# Shaping a nanobody against a LysR-type helix-turn-helix protein

The target is an HTH lysR-type domain-containing protein from Lactococcus.

Target sequence: MFALLETFIAVFETKSFTRAASQCFISQPTATVRIKKLEEELKVQLFSRGQHQEVIPTESAHLLYPKALKTLNDWNELQFSFKKSDA

Starting nanobody, numbered sequentially along the chain: QVQLVESGGGSVQAGGSLRLSCAASGNTDSLERMGWFRQGPGKEREGVASIRTRIGITYYTDSVKGRFTISQDNAKNTIYLQMNSLKPEDTAMYFCAGTTSKPGLDVYGRGVDYWGRGTQVTVSS

Structure prediction before any mutation:
């Protein structure tokens, strides 16, 4: 249940809410809501807008990105551990 | 260079199940995402499911959520699509796709670097 972190990673990597939404197979409004929800939960701002409406990751986003990747990778590896016990 | 080869297509009655496989060969370490697309008769190709191969994050289009499951093997060079509760509208040519870039593969097929030949799935009522 890591949809918020997945969406954050996509926005961070593409620097675009529209492209991130397409990569996550969701609508752009859904991607925006997920990022706002994540910002509320962590009590930080993760993205701001530049002069040409560009998406700019904040310092908090730069700190979060490697941790988000590790969290999702560790979850995936944990799930694999249980699948191996069934094989 | 990467080659993608699909298998597992066929005909099945509505409510049935099929499992598709896509084996990747060549420089497979370069793949960041793999996924399944489909094209029905007279329709545009549409994304079905995708996976970020290194971290296992999966995405599904709404029409297949709860019915289809994308997965990968331990070597992360073969992906599967388990298709349950099949409906006639799932009838399509199913294509495996792969991309080497992080902003690559999306629901519209933009950023796809490699396509498979496709495997036919036919669901009769």
């Amino acid at each position: 249940m890591f949809a918020l972190l997945e969406t954050f990673i996509a926005v961070f990597e593409t620097k675009s809410f529209t492209r991130a939404a397409s990569q996550c197979f969701i609508s752009q409004p859904t991607a925006t809501v997920r990022i706002k929800k994540l910002e509320e939960e962590l009590k930080v701002q993760l993205f701001s807008r530049g002069q040409h409406q560009e998406v700019i990751p904040t310092e908090s986003a730069h700190l979060l990105y490697p941790k988000a990747l590790k969290t999702l990778n560790d979850w995936n590896e944990l799930q694999f551990s249980f699948k191996k016990s069934d094989a | 260079q990467v080659q993608l080869v699909e298998s597992g297509g066929g005909s099945v009655q509505a409510g049935g199940s099929l499992r598709l496989s896509c084996a990747a060969s060549g420089n497979t370490d370069s793949l960041e995402r793999m996924g399944w697309f489909r094209q029905g008769p007279g329709k545009e190709r549409e994304g079905v499911a995708s996976i970020r191969t290194r971290i296992g994050i999966t995405y599904y289009t709404d029409s297949v959520k709860g019915r289809f499951t994308i997965s990968q093997d331990n070597a992360k060079n073969t992906i599967y699509l388990q298709m349950n509760s099949l409906k006639p509208e799932d009838t399509a040519m199913y294509f495996c796709a792969g991309t080497t870039s992080k902003p690559g593969l999306d629901v519209y097929g933009r950023g796809v670097d490699y396509w498979g030949r496709g495997t036919q799935v036919t669901v009769s009522s």

All structures and outcomes here are computed predictions, untested by experiment.

## CDR2 and CDR3 along target residues 13 to 25

If you make p.Arg52Tyr in this binder, predicted binding goes down. In the starting design, Arg52 of CDR2 forms a salt bridge with target Glu13. Tyrosine has no positive charge to offer that carboxylate, which may be why the variant cannot be placed reliably on the target. The starting design remains the parent, the best design so far, and only an improvement replaces it.

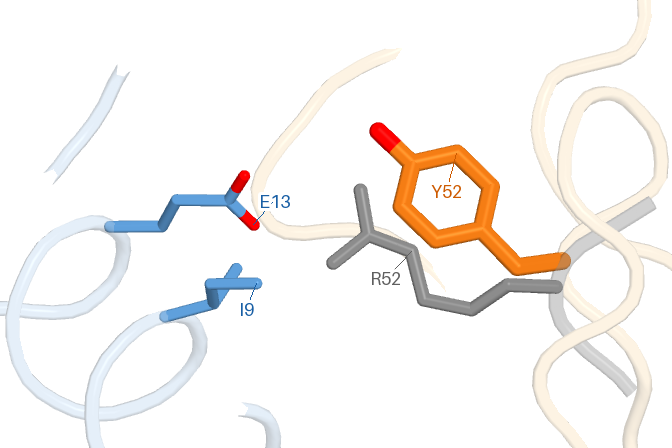
The p.Arg52Tyr site near target Ile9 and Glu13, with the old side chain gray, the new one orange and target residues blue. Throughout, dashed lines are the polar contacts of just the one model drawn; only those that persist from model to model count as bonds in the text.

In the presence of p.Asp106Glu, modelled binding appears diminished. Asp106 in CDR3 rests against target Ser22 and Gln23, while the variant has no dependable binding mode. The charge is unchanged, so the extra methylene is the likely problem.

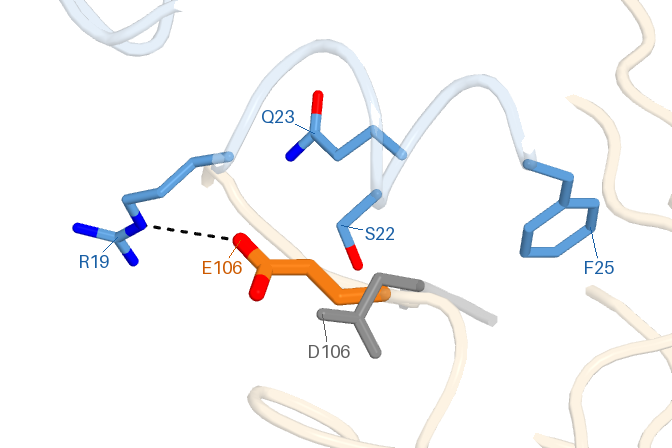
The p.Asp106Glu site with target Arg19, Ser22, Gln23 and Phe25.

The p.Pro103Met form is predicted to perform better than the parent and takes its place. Both CDR3 residues touch target Thr14, but the backbone hydrogen bond to target Gln23 moves from binder Gly104 to Met103. Removing the proline ring frees a backbone NH and may let the loop settle more comfortably.

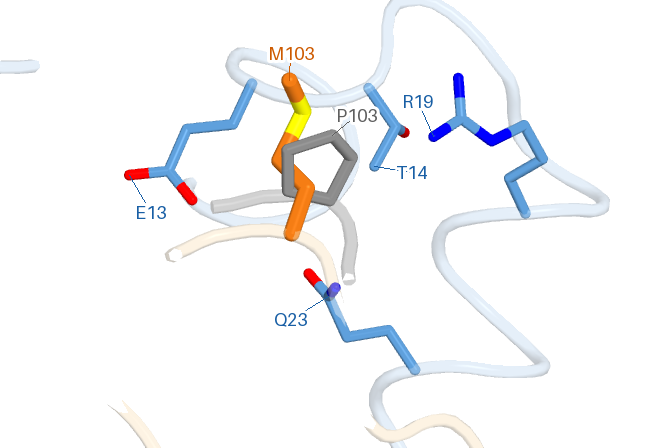
The p.Pro103Met site with target Thr14 and Gln23.

Make p.Tyr108Asn in this new parent, and predicted binding falls. Tyr108 in CDR3 lies against target Ser22, which the smaller asparagine only grazes. Binder Arg33 also loses contact with target Gln23, so the ring may support packing beyond its own.

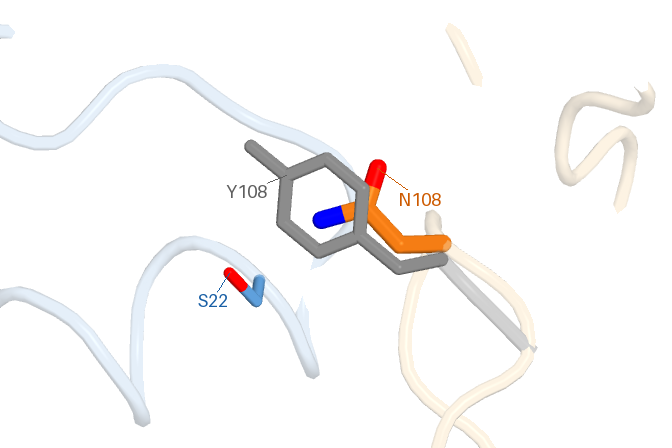
The p.Tyr108Asn site with target Ser22.

With p.Met103Ala, computed binding appears essentially unaffected, and methionine stays. Alanine gives up target Thr14 but keeps the backbone hydrogen bond to target Gln23, and binder Lys102 and Gly104 gain their own to that glutamine. Binder Lys65 also escapes the like charge of target Arg34. These gains plausibly offset the lost packing.

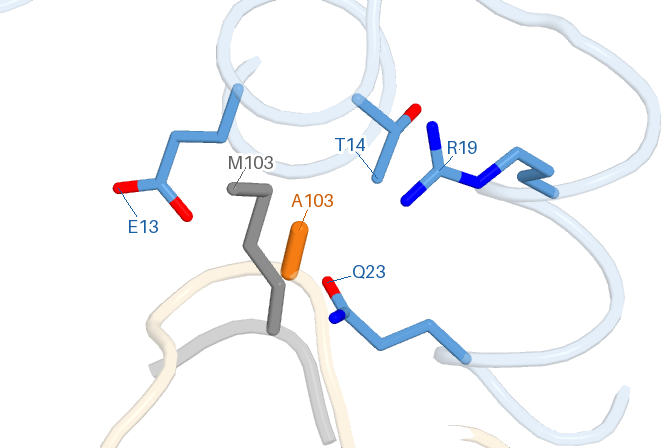
The p.Met103Ala site with target Thr14 and Gln23.

The p.Tyr59His form is expected to outperform the parent and is carried forward. Histidine preserves this CDR2 position's packing against target Cys24 and Phe25 and adds a hydrogen bond to the Cys24 backbone, perhaps because the smaller ring places a polar atom better. Binder Lys102 also gains contact with target Glu13 and a backbone hydrogen bond to target Gln23.

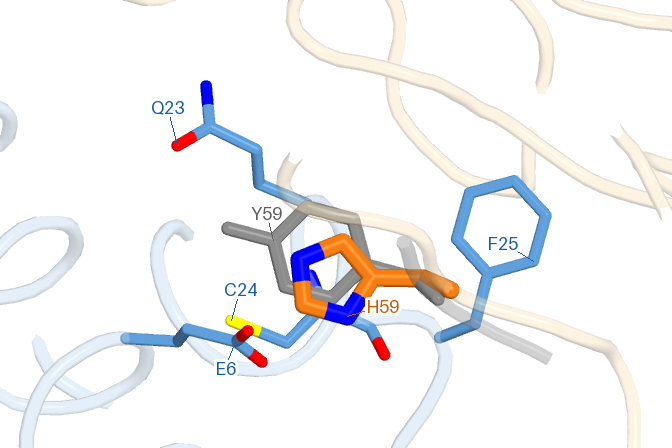
The p.Tyr59His site with target Cys24 and Phe25.

## The middle of CDR3, alongside CDR2

If you make p.Gly104Phe, predicted binding drops sharply. Binder Gly104 only brushes target Gln23, and phenylalanine merely skims Gln23 and target Arg19. Meanwhile, binder Arg33 and Lys102 lose their hydrogen bonds to Gln23, and Lys102 leaves target Glu13. The ring seems to disturb the loop while offering little in return.

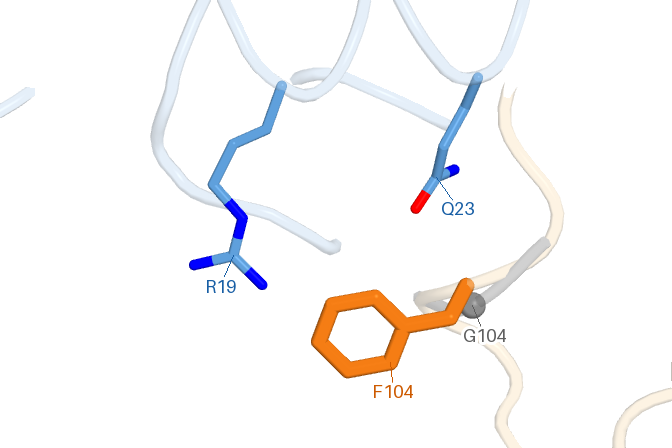
The p.Gly104Phe site with target Arg19 and Gln23.

In the presence of p.Leu105Pro, modelled binding appears greatly diminished. Binder Leu105 makes only glancing contact with target Gln23 and Phe25, yet the variant yields no reliable complex. Proline restricts the backbone, so a change in loop shape is one possibility.

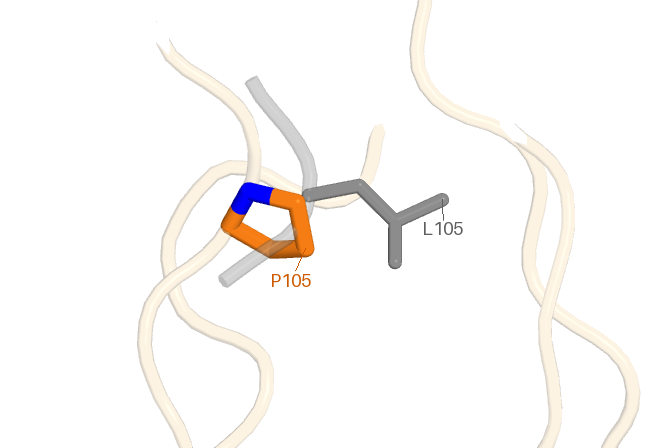
The p.Leu105Pro site, with no target residue close enough to draw.

The p.Arg52Ile/p.Ile55Tyr/p.Asp106Tyr form is predicted to perform far worse than the parent. Beforehand, binder Arg52 pairs with target Glu13, Ile55 meets target Asn73, and Asp106 meets target Ser22 and Gln23. With two charges removed and two large rings added, the binder's placement becomes uncertain, and no single substitution can be blamed.

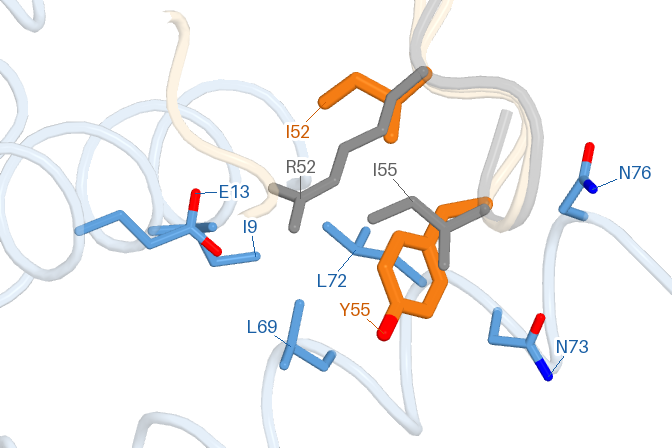
The p.Arg52Ile and p.Ile55Tyr sites laid onto the parent's pose, with target Glu13, Leu72 and Asn73.

Introduce p.Met103Val, and predicted binding goes up, giving a new parent. Valine keeps methionine's contacts with target Glu13 and Thr14, while its backbone hydrogen bond switches from target Gln23 to Arg19. That arginine also gains a salt bridge with binder Asp106 and contact with binder Arg110. Binder Lys102 loses its bond to Gln23, and binder Gln72 leaves target Phe80. The compact, beta-branched side chain may steady the loop enough to outweigh these losses.

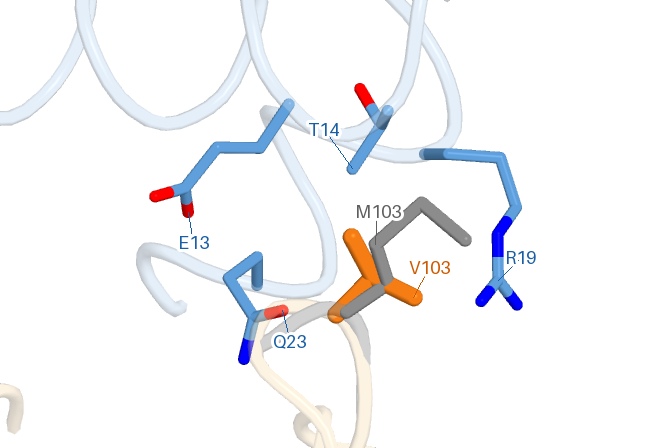
The p.Met103Val site with target Glu13, Thr14, Arg19 and Gln23.

With p.Gly104Ser, computed binding appears much weaker. In this parent, the Gly104 backbone hydrogen-bonds to target Gln23, which serine hardly reaches. Binder Asp106 and Arg110 also disengage from target Arg19. Since small and large side chains both fare badly, the loop probably needs glycine's conformational freedom.

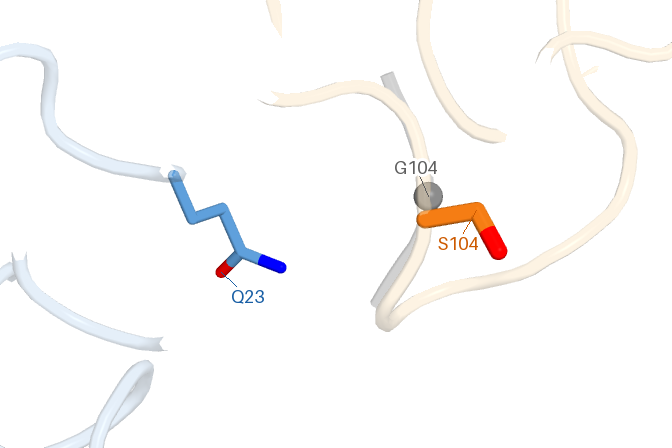
The p.Gly104Ser site with target Gln23.

The p.Leu105Tyr form is expected to fall far behind the parent. Binder Leu105 scarcely meets target Gln23 and Phe25, but tyrosine, like proline, leaves no convincing complex. The contacts do not explain this; leucine may serve to support CDR3 itself.

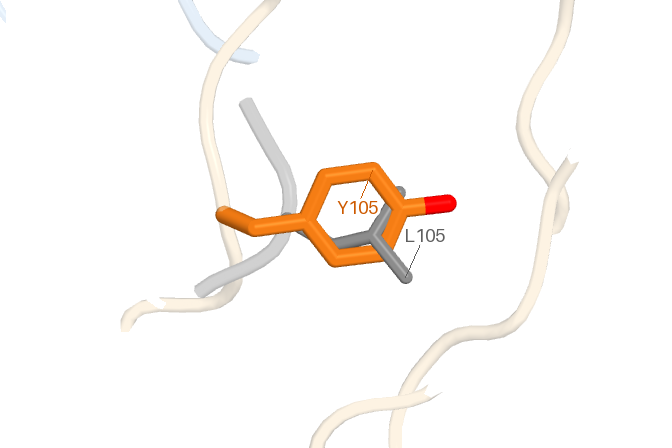
The p.Leu105Tyr site, with no target residue near enough to show.

If you make p.Asp106Ile, predicted binding falls steeply. Binder Asp106 now forms a salt bridge with target Arg19 and touches target Ser22. Isoleucine cannot pair with a charge, and the variant has no trustworthy placement. Together with the glutamate result, this suggests a need for a short acidic side chain.

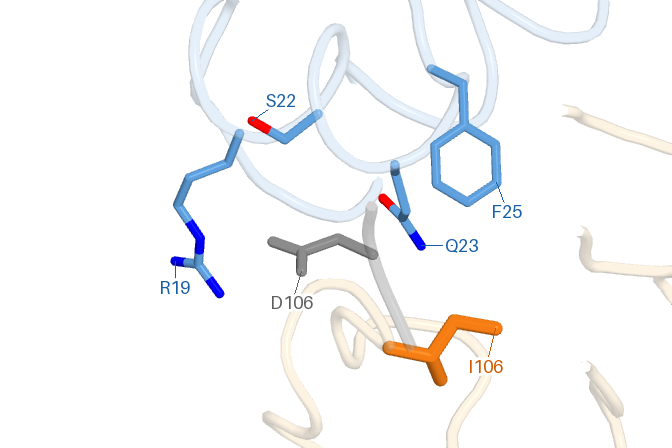
The p.Asp106Ile site with target Arg19 and Ser22.

## The wider face across the CDRs

In the presence of p.Arg33Lys/p.Arg54Val/p.Ile57Val, modelled binding appears enhanced, and all three substitutions enter the parent. In CDR1, Lys33 hydrogen-bonds to target Gln23, replacing arginine's packing there and its salt bridge with target Glu13. In CDR2, Arg54 only skims target Asn73 and Asn76, whereas Val54 makes a backbone hydrogen bond to Asn76. Binder Val57 retains isoleucine's contacts with target Glu6 and Leu72, and binder Arg110 stops packing against target Arg19. The new hydrogen bonds may help, but the contributions cannot be separated.

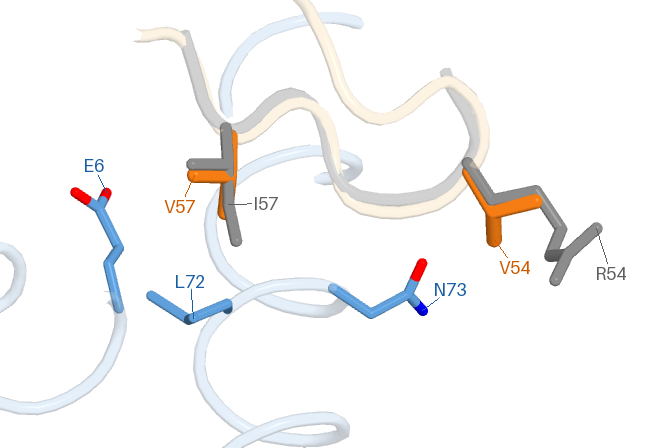
The p.Arg54Val and p.Ile57Val sites with target Glu6, Leu72 and Asn73.

The p.Val103Leu/p.Val107Leu/p.Tyr108His form is predicted to perform worse than the parent. Binder Leu103 keeps valine's current contacts with target Glu13, Thr14 and Gln23 and adds a backbone hydrogen bond to target Arg19. Binder Leu107 still touches target Phe25 and pairs backbones with target Ser22, but neither it nor His108 fits closely against that serine as their predecessors do. Looser packing there may be the cost.

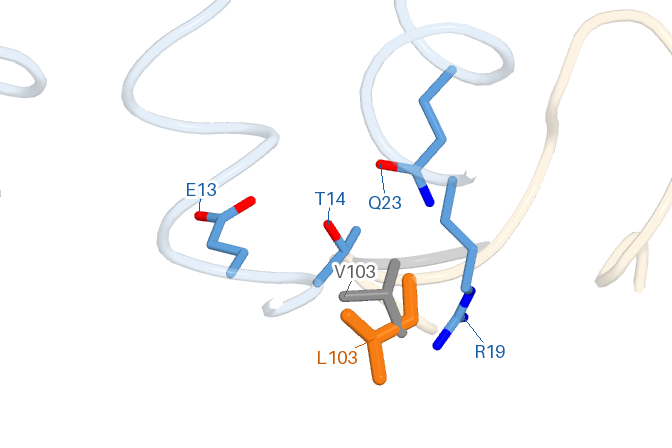
The p.Val103Leu site with target Glu13, Thr14, Arg19 and Gln23.

Make p.Val57Gln, and predicted binding declines. Glutamine at this CDR2 position keeps contact with target Glu6 but loses target Leu72. A polar amide is probably a poorer partner for leucine than valine or isoleucine is.

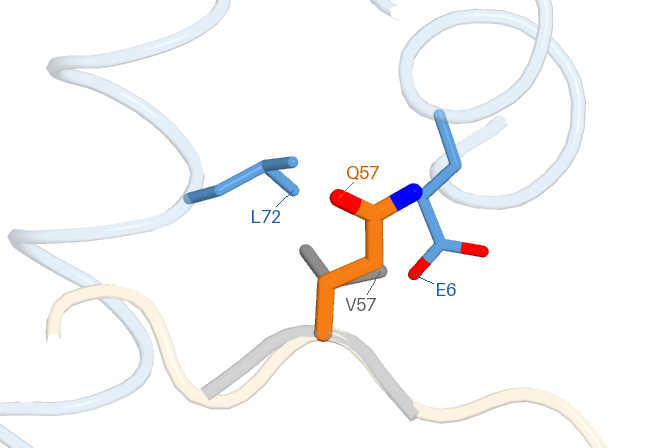
The p.Val57Gln site with target Glu6 and Leu72.

With p.Ser50Ile/p.Arg52Asn/p.Leu105Thr, computed binding appears severely reduced. In the parent, Ser50 sits against target Phe25, Arg52 pairs with target Glu13, and Leu105 grazes target Gln23. The variant cannot be positioned with confidence. Crowding, the lost charge or an altered CDR3 could each contribute.

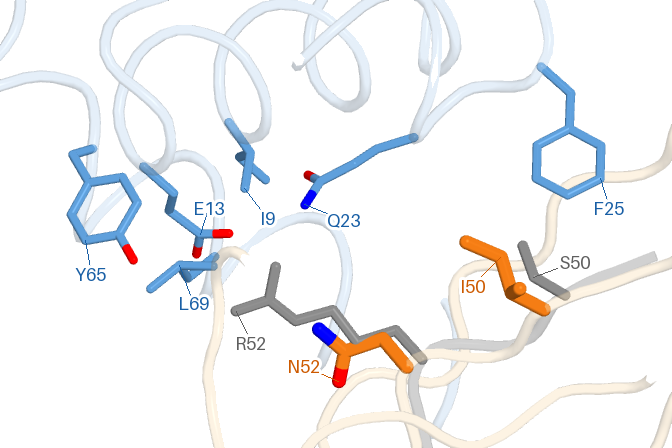
The p.Ser50Ile and p.Arg52Asn sites with target Ile9, Glu13 and Phe25.

The p.Arg110Gln form is expected to perform on a par with the parent, which is retained. Arg110 in CDR3 hydrogen-bonds to target Ser22, while glutamine makes no lasting contact, suggesting that this bond contributes little.

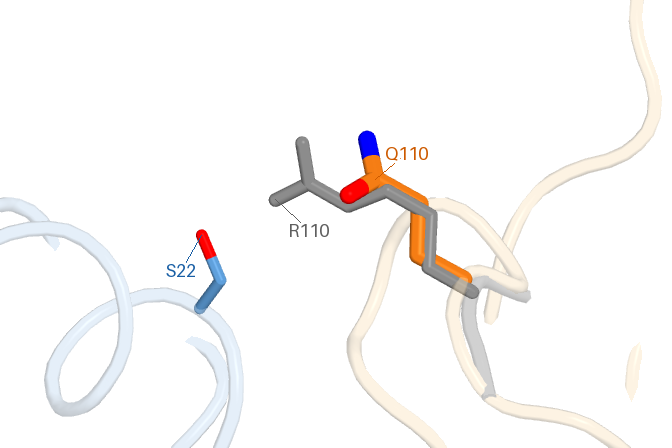
The p.Arg110Gln site with target Ser22.

If you make p.Ile55Ser/p.Val103Ile/p.Tyr108Asp, predicted binding goes down greatly. Binder Ser55 keeps target Asn73 but loses target Leu72, and takes over the backbone hydrogen bond to target Asn76 from binder Val54. Binder Ile103 preserves valine's contacts and adds a backbone bond to target Arg19. Unlike tyrosine, binder Asp108 hardly meets target Ser22, which also loses its bond to binder Arg110. Binder Asp106 gains hydrogen bonds to target Ser22 and Gln23, and binder His59 reaches target Glu6. Lost packing may outweigh these gains, though the substitutions are not tested separately.

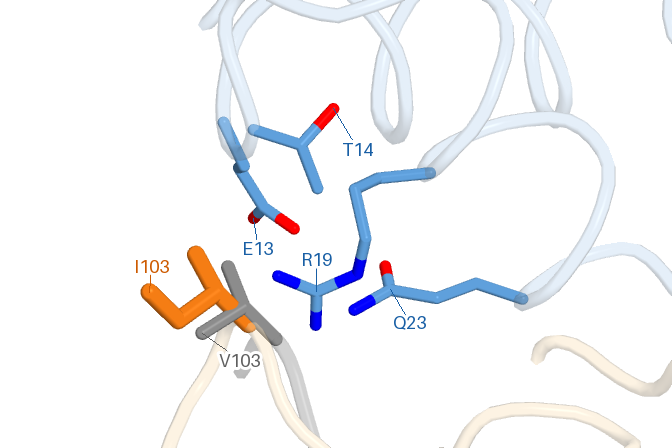
The p.Val103Ile site with target Glu13, Thr14, Arg19 and Gln23.

## The interface as a whole

The best design carries p.Arg33Lys/p.Arg54Val/p.Ile57Val/p.Tyr59His/p.Pro103Val. It is predicted to bind far better than the starting nanobody, with a confidently modelled interface.

Final sequence: QVQLVESGGGSVQAGGSLRLSCAASGNTDSLEKMGWFRQGPGKEREGVASIRTVIGVTHYTDSVKGRFTISQDNAKNTIYLQMNSLKPEDTAMYFCAGTTSKVGLDVYGRGVDYWGRGTQVTVSS

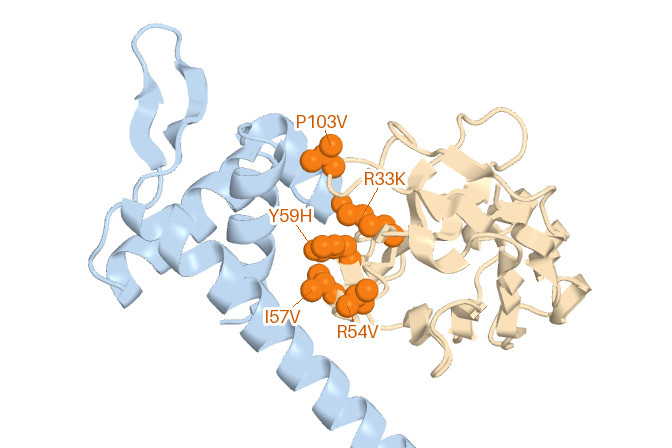
The final complex, with the target pale blue, the binder pale orange and side chains that differ from the start as orange spheres.

In CDR2, the predictions favor a positive Arg52 opposite target Glu13, histidine at 59 against target Cys24 and Phe25, and aliphatic side chains at 57 and probably 55 beside target Leu72. Binder Lys33, Val54 and Val57 are supported as an improvement only together.

In CDR3, they favor compact valine at 103 against target Glu13 and Thr14, glycine at 104, leucine at 105 and the short acid Asp106. Binder Val107 and aromatic Tyr108 cover target Ser22, while position 110 tolerates glutamine.

The predictions argue against removing the charge at binder position 52 or 106, lengthening Asp106, or trading close packing for polar groups at 57 or 108. They also warn against treating binder Gly104 and Leu105 as free to change just because they touch the target so lightly.